Recognition of an ANTAR domain-containing response regulator by a minibinder

The target is an ANTAR domain-containing response regulator from Amycolatopsis.

Target sequence: MVSGYGSDTGNEELAELARLRGLVTQLQTALDTRIVIEQAKGVLAERYQITLHEAFTRLRKRARDQRLRLHTVAGSVVGTLPDARAGR

Starting binder: SEEEERREGRRELRRDARKARRGLKKLLRQAKKVYKAQGGKSPVLKKFIKKLKKLIKEVDKVLKAPLEEGQKLLKKVYKKAKKLAKEVLAN

Structure prediction before any mutation:
């Protein structure tokens, strides 16, 4: 009965360390994803002389119509920028 | 001894919490730069920044707590971080 305590404690500490190391990565990934969406809104707004609100509406509609994630559609829009073609 | 093991466990938890804190502060700086670059008008990024600041404060509590309390606080930090990641992508 007593030796189970040590095993449970070590297992819980390992799980917590894994959670901590993963926490920053999850937030970084989410932020990177949102940044791409915000960039795509800016590209559409500049390109078509529309508001950021209208740009977002168009992105969402395209994602819906194509049955794609919003991030994927946004990435395509950002990918049409000259720096994306030239620097790679 | 048990006391030595607790001190070592606390040192390890604090080490990892400090690493996480540095990572979160870097994310905060990045989010603020993007927010400013957009003219300070993204409600999603504004909310993310606000909640990220709160999350960093919760990590500070982990750094100050005894081992067992710190572990419990860390579970709460993880849950809040997951929720924040979902929220930033929901809109």
């Amino acid at each position: 009965m007593v030796s189970g305590y040590g095993s449970d404690t070590g297992n819980e500490e390992l799980a917590e360390l894994a959670r901590l190391r993963g926490l920053v990565t999850q937030l970084q990934t989410a932020l990177d994803t949102r940044i791409v969406i915000e960039q795509a809104k800016g590209v559409l707004a500049e390109r078509y002389q529309i508001t950021l609100h209208e740009a977002f509406t168009r992105l969402r509609k395209r994602a819906r119509d194509q049955r794609l994630r919003l991030h994927t559609v946004a990435g395509s829009v950002v990918g049409t920028l000259p720096d994306a073609r030239a620097g790679r | 001894s048990e006391e030595e093991e607790r001190r070592e466990g606390r040192r390890e938890l604090r080490r990892d919490a400090r690493k996480a804190r540095r990572g979160l502060k870097k994310l905060l700086r990045q989010a603020k730069k993007v927010y400013k670059a957009q003219g300070g008008k993204s409600p999603v990024l504004k909310k993310f920044i606000k909640k990220l600041k709160k999350l960093i404060k919760e990590v500070d509590k982990v750094l100050k707590a005894p081992l067992e309390e710190g572990q419990k606080l860390l579970k709460k930090v993880y849950k809040k971080a997951k929720k924040l990641a979902k929220e930033v992508l929901a809109n």

Every structure and binding change described here comes from a model's prediction for that variant, and none is measured.

Round 1 places L74→W/Y78→W/A81→E on the binder's third helix, and the variant underperforms the starting design in silico. The original residues rest against target L20, R19 and the L23/L27 pair, respectively, whereas the variant cannot be placed reliably. A glutamate facing two leucines is a plausible liability, though the bulky tryptophans may contribute. The starting design remains the baseline.

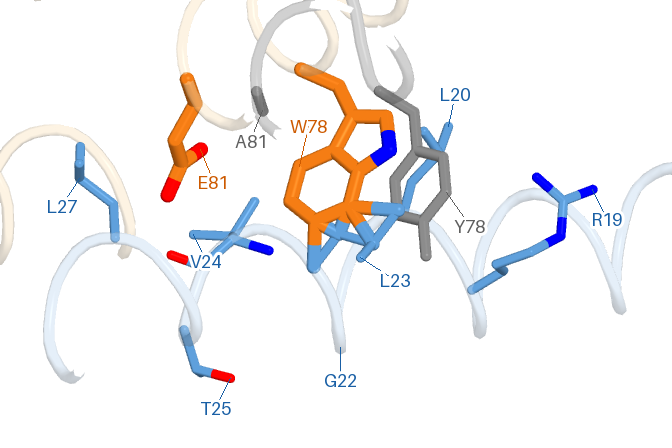
Y78→W and A81→E near target R19, L20, L23 and L27, with old side chains in gray, new ones in orange and target residues in blue. Each close-up shows one of several predicted models, with close polar atoms joined by dashes; the text counts only contacts that most of the models share.

In round 2, D16→I/A20→W/A81→I is disfavored by the calculation. On the first helix, I16 keeps target L17 and adds R21, while W20 spans target L20 and V24 and hydrogen-bonds to the backbone of L20. However, the binder shifts, its I81 loses target L23, and its Q30 leaves target L31. The larger side chains may gain their local contacts at the expense of the overall fit.

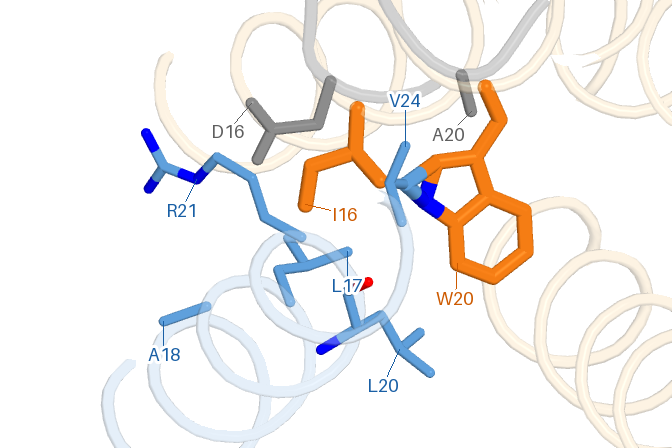
D16→I and A20→W with target L17, L20, R21 and V24, the old binder superposed on the new pose.

Round 3 tries L45→N/F48→Y/V77→E, which is predicted to be severely damaging. In the baseline, F48 on the second helix lies against target L31, binder L45 grazes the same area, and binder V77 brushes target L23. No dependable binding arrangement emerges for the variant. All three mutations add polarity near target leucines, which offer little to replace the water a polar group sheds on burial.

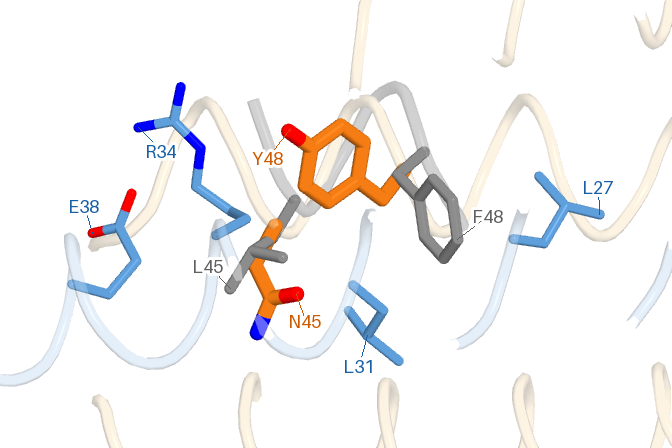
F48→Y and L45→N near target L31, R34 and E38, with the variant overlaid on the baseline pose.

The round 4 set, L67→D/Q71→A/N91→Q, is predicted to be tolerated, with no clear change, and is not kept. Binder positions 67 and 71 make no lasting target contact in either form. At the binder's C-terminus, a backbone hydrogen bond to target R34 gives way to glancing contacts with R34, F56, R60 and L70, suggesting that this particular bond is dispensable.

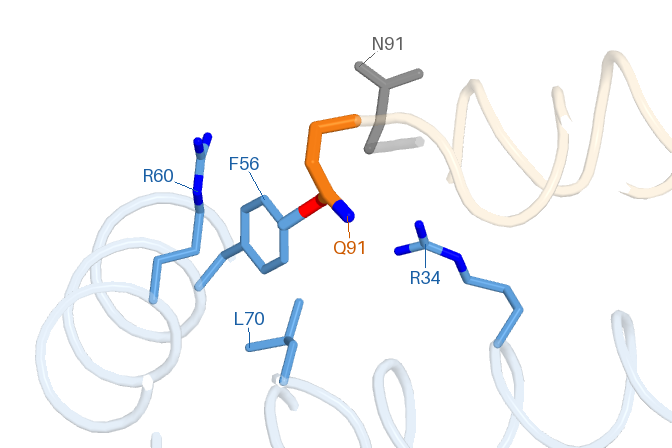
N91→Q beside target R34, F56, R60 and L70.

Round 5 introduces A17→F/L74→Y/V88→F and is predicted to impair binding. Binder A17 and L74 both reach target L20, the former only lightly, but neither aromatic replacement finds a steady partner. F88 retains its contact and backbone hydrogen bond with target R34 while losing A30. The binder also shifts, as though the rings do not fit where the smaller side chains sit.

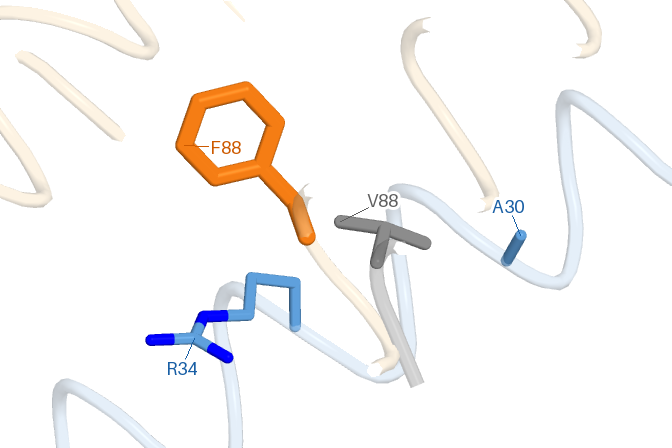
V88→F next to target A30 and R34.

With Q30→E/V44→A, round 6 outperforms the baseline in silico. Binder E30 preserves the hydrogen bond to target Q28 and the contact with L31, and A44 on the second helix still meets target R34. A carboxylate may accept that hydrogen bond more strongly than an amide, but it also lies near the like charge of target D32, and binder R15 now approaches target R21. The contacts do not clearly explain the gain. Both mutations enter the baseline.

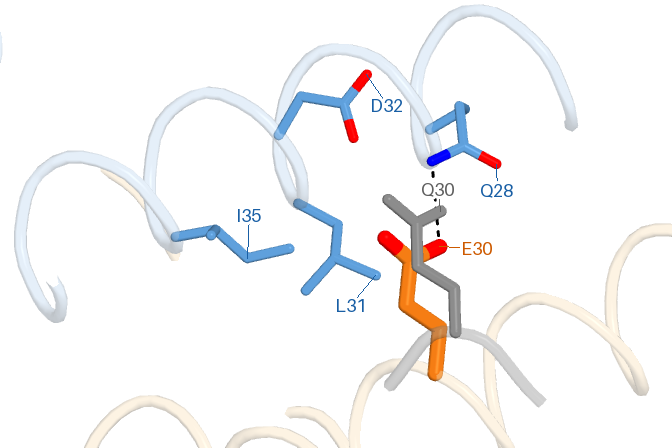
Q30→E among target Q28, L31, D32 and I35.

Round 7 pairs K19→R/A20→L on the first helix, and the calculation strongly disfavors the result. Beforehand, binder A20 sits against target L20 and binder K19 has no regular partner; afterward, the model finds no convincing complex. Leucine might crowd the helix in this setting, but its effect cannot be separated from that of the arginine.

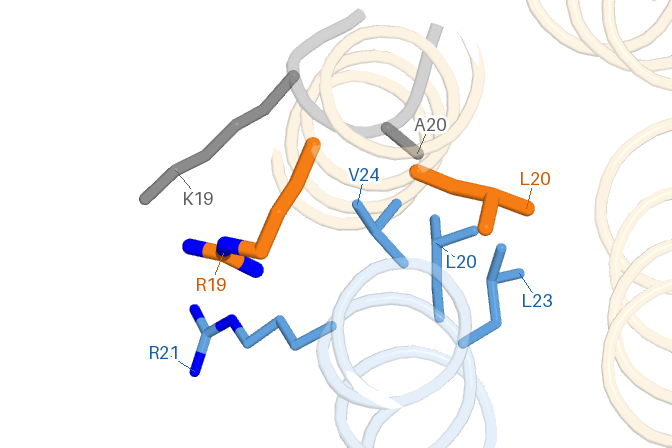
A20→L and K19→R near target L20, R21, L23 and V24, with the variant overlaid on the baseline pose.

In round 8, G9→I/V34→I/N91→V underperforms by a wide margin in silico. Binder position 34 loses target I35, position 91 loses its backbone hydrogen bond to target R34, and position 9 stays out of contact. The binder shifts, also parting its D16 from target L17. Even a conservative exchange such as valine to isoleucine may disturb a close fit, although any of the three mutations could drive the movement.

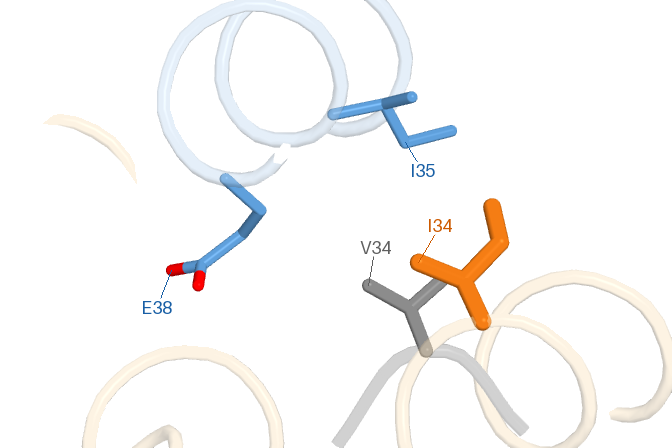
V34→I with target I35 and E38.

Round 9 combines E2→H/S42→R/L84→Q, with a large predicted loss of binding and no trustworthy placement on the target. In the baseline, binder S42 hydrogen-bonds from a loop to target E38, binder L84 covers target L27, and binder E2 has no steady contact. Arginine complements glutamate in charge but may be too long to replace serine here, while glutamine would put a polar amide against a leucine.

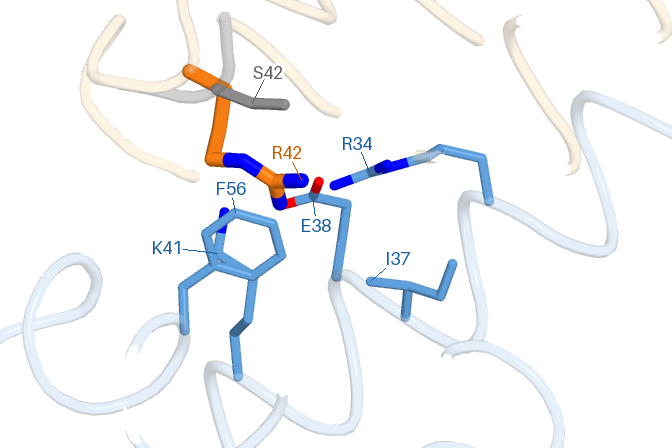
S42→R near target R34, E38 and K41, with the variant overlaid on the baseline pose.

Round 10 makes D16→K/A20→L/G23→A along the first helix, a combination predicted to be advantageous. Binder D16 has a salt bridge to target R21, and K16 forms one with target E16 instead as the binder shifts. Binder L20 keeps the contact with target L20, which binder K19 and Y78 now join as L74 withdraws. The methyl group of A23 settles on target V24, which glycine hardly reaches, and alanine should also steady the helix.

Since A20→L also appears in round 7, its merit seems to depend on its neighbors, or else K19→R accounts for that earlier loss. All three mutations are carried forward.

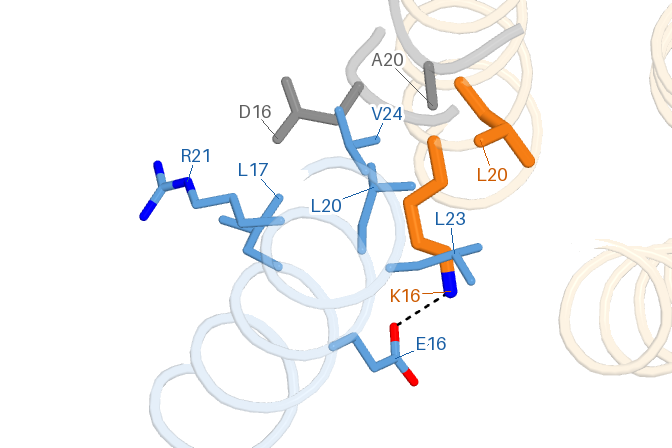
D16→K and A20→L facing target E16, L17, L20, R21 and V24.

In round 11, V34→L/Q38→R is disfavored relative to this new baseline. The original residues, late in the first helix, meet target I35 and E38. In the variant, L34 lies on target E16 and L17, and R38 forms a salt bridge with target E13. These partners are far along the target sequence from the old ones, so the new salt bridge belongs to a different binding arrangement, apparently a less suitable one.

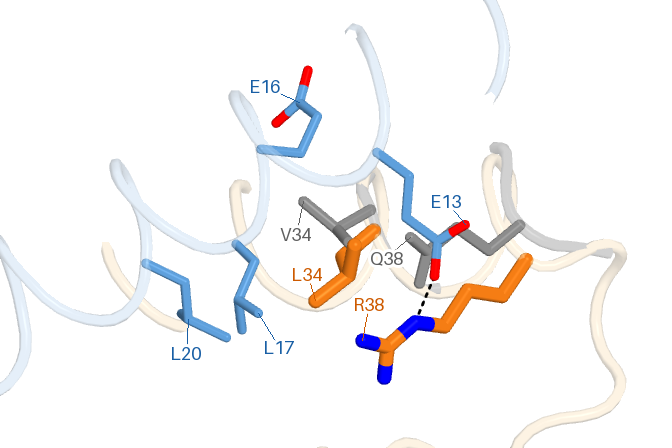
V34→L and Q38→R with target E13, E16 and L17, the old binder superposed on the new pose.

Round 12 brings E12→K/L13→V/L52→A and is predicted to improve binding. Binder E12 sits close to the like charge of target E13, whereas K12 rests against that residue. Binder K16 gains a salt bridge to E13 too, and both K16 and K19 pick up target L17, although a few contacts at the far end of the interface lapse. Relief of repulsion is the likeliest explanation, but binder positions 13 and 52, which have no steady target contact, could act through the fold. The variant becomes the baseline.

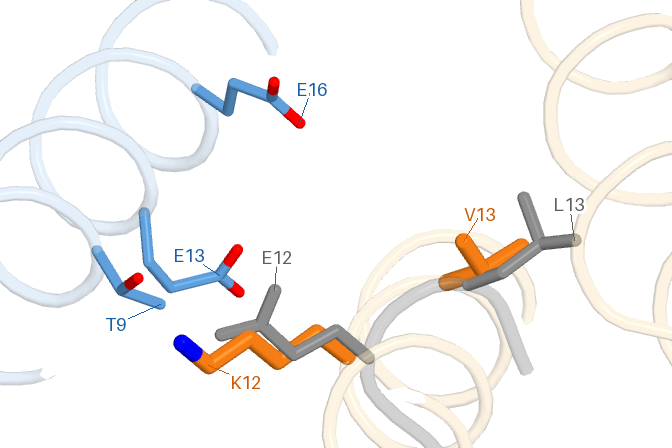
E12→K and L13→V near target T9, E13 and E16.

For round 13, E5→R/R15→Y/S42→D is predicted to be highly damaging. Binder Y15 maintains the contact with target L17, and R5 gives up only a faint one with target Y5. The sharper change is in the loop, where serine's hydrogen bond to target E38 is replaced by two neighboring carboxylates, and binder L45 also loses E38. Swapping a donor for a repelling charge probably explains much of the decline.

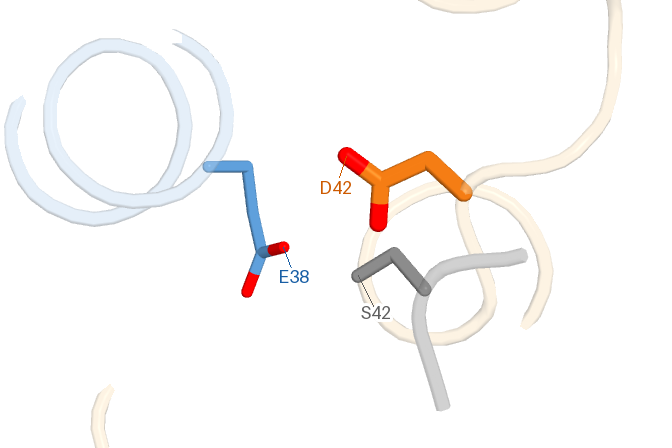
S42→D beside target E38.

Round 14 tests F48→W/A85→M/N91→L, which falls far below the baseline in silico and yields no reliable complex. Binder F48 ordinarily meets target L31, and A85 on the third helix nestles against target Q26 and L27, while binder N91 is only loosely engaged. Enlarging the two packed residues may hold the helices away from the target.

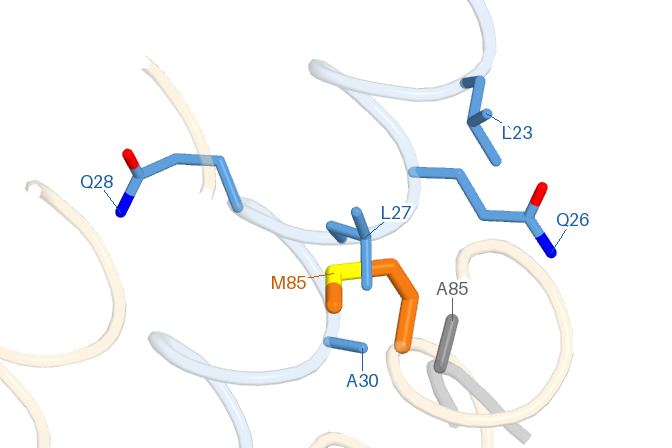
A85→M near target L23, Q26, L27 and A30, with the variant overlaid on the baseline pose.

In round 15, L24→M/F48→I/N91→D is heavily disfavored by the calculation. Binder M24 reaches target L27 more fully than leucine does, and D91 remains peripheral. However, I48 only skims target L31, binder A31 loses that same leucine, and binder S42 no longer nestles against target E38. A shorter, branched side chain seems unable to fill the space of the phenyl ring, and the gain at position 24 does not compensate.

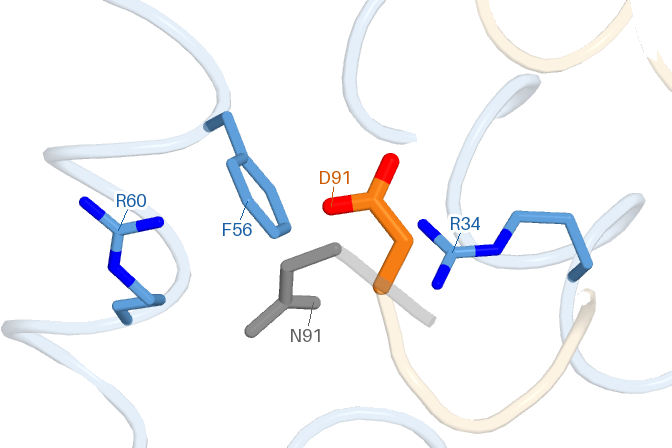
N91→D with target R34, F56 and R60.

Round 16 applies L24→I/L27→E/Y78→W, and predicted binding is greatly impaired. Binder L27 spans target L27, Q28 and L31; glutamate keeps only L31 and comes near the negative charge of target D32. Although I24 gains target L27 and W78 adds target R19, binder K16 loses its salt bridge to target E13, and both K16 and K19 leave target L17. A charge in the nonpolar center of the interface is the most plausible cause.

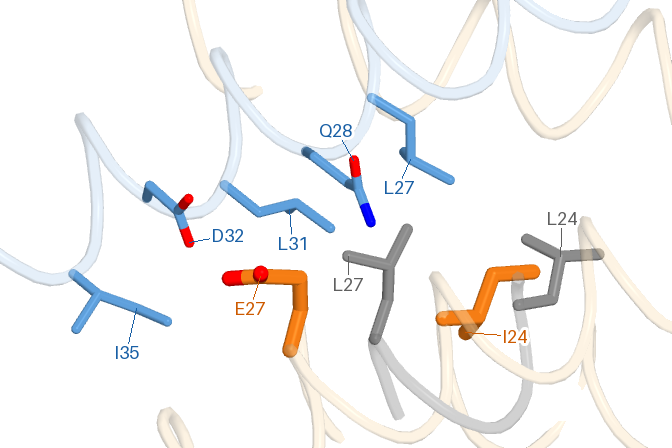
L27→E and L24→I against target L27, Q28, L31 and D32.

Round 17, A23→V/K26→N/Q38→M, comes out essentially neutral in silico, and the baseline stands. Binder V23 meets target V24 as alanine does, N26 drops a marginal contact with target Q28, and M38 leans on target E38. Elsewhere, binder R15 gains a salt bridge to target E13 while binder K19 loses target L17. These positions appear to have some latitude, or the gains and losses cancel.

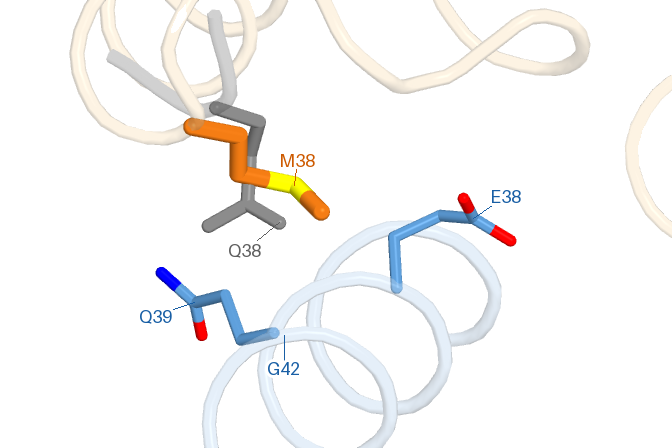
Q38→M near target E38, Q39 and G42.

In round 18, E5→Q/S42→Y/F48→M underperforms drastically in silico, leaving the binder's placement uncertain. Binder E5 is marginal to the interface, but S42 hydrogen-bonds to target E38 and F48 covers target L31. Tyrosine carries its hydroxyl much farther from the backbone than serine, and flexible methionine lacks the flat face of phenylalanine, so either could undo the fit.

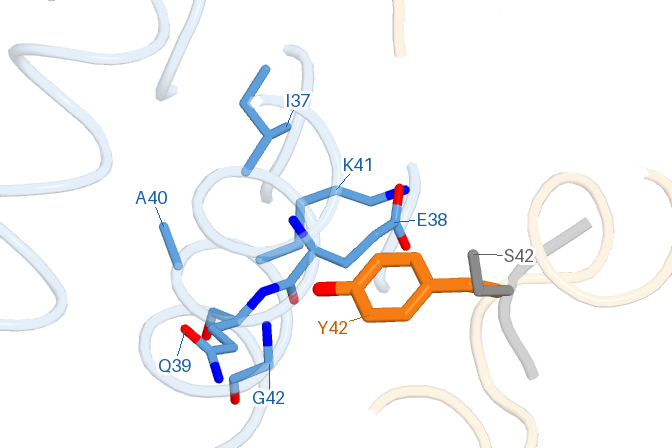
S42→Y near target I37, E38 and K41, with the variant overlaid on the baseline pose.

Round 19 makes K12→E/L20→F/E30→A, which is predicted to impair binding and is not kept. Binder F20 extends across target L20, L23 and V24, but E12 restores the like-charge pairing with target E13. Binder K16 and K19 lose target L17, reversing their gains in round 12 and supporting a role for charge at position 12. Binder A30 escapes the repulsion from target D32 but forfeits the hydrogen bond to Q28.

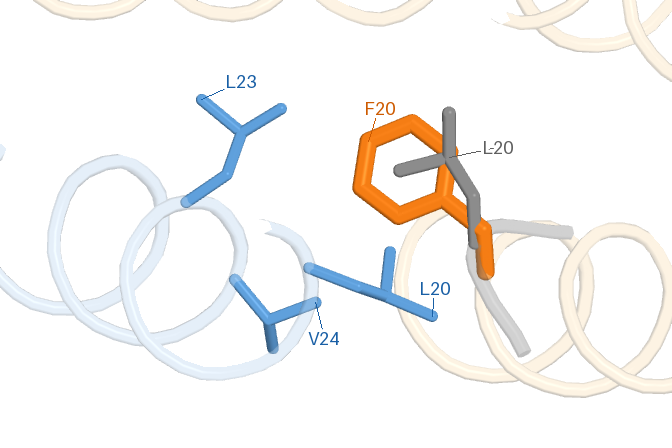
L20→F over target L20, L23 and V24.

The best design overall is the one from round 12, which is predicted to bind far better than the start. It carries Q30→E/V44→A, D16→K/A20→L/G23→A and E12→K/L13→V/L52→A.

Final binder: SEEEERREGRRKVRRKARKLRRALKKLLREAKKVYKAQGGKSPALKKFIKKAKKLIKEVDKVLKAPLEEGQKLLKKVYKKAKKLAKEVLAN

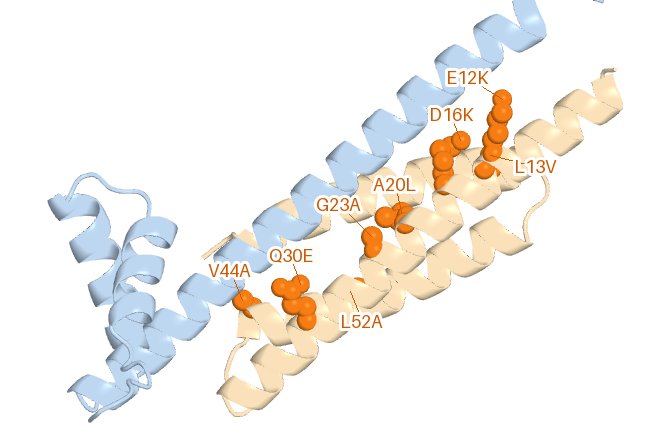
The final complex, with the target in pale blue, the binder in pale orange and side chains that differ from the start as orange spheres.

The predictions favor a binder that covers the target's nonpolar stripe of L17, L20, L23, V24, L27, L31 and I35 with closely sized side chains. Binder L20, A23, L27, A31 and V34 do this from the first helix, F48 from the second, and Y78, A81, L84 and A85 from the third. Binder V88 and L89 extend the surface over target A30, and backbone hydrogen bonds tie this end to target R34. At the edges, the predictions favor lysines at binder positions 12 and 16 facing target E13 and E16, a hydrogen-bond acceptor at 30 for target Q28, and a small donor, serine, at 42 for target E38.

Because the mutations come in groups, each preference is an inference. The calculation disfavors sets that put polar or charged groups at binder positions 27, 81 or 84, aromatic rings at 20, or extra bulk at 34, 78, 85 or 88, as well as those that place an acid at 12 or 42, next to a target glutamate. Every set that replaces binder F48 or S42 is strongly disfavored, so the predictions argue most consistently for keeping those two.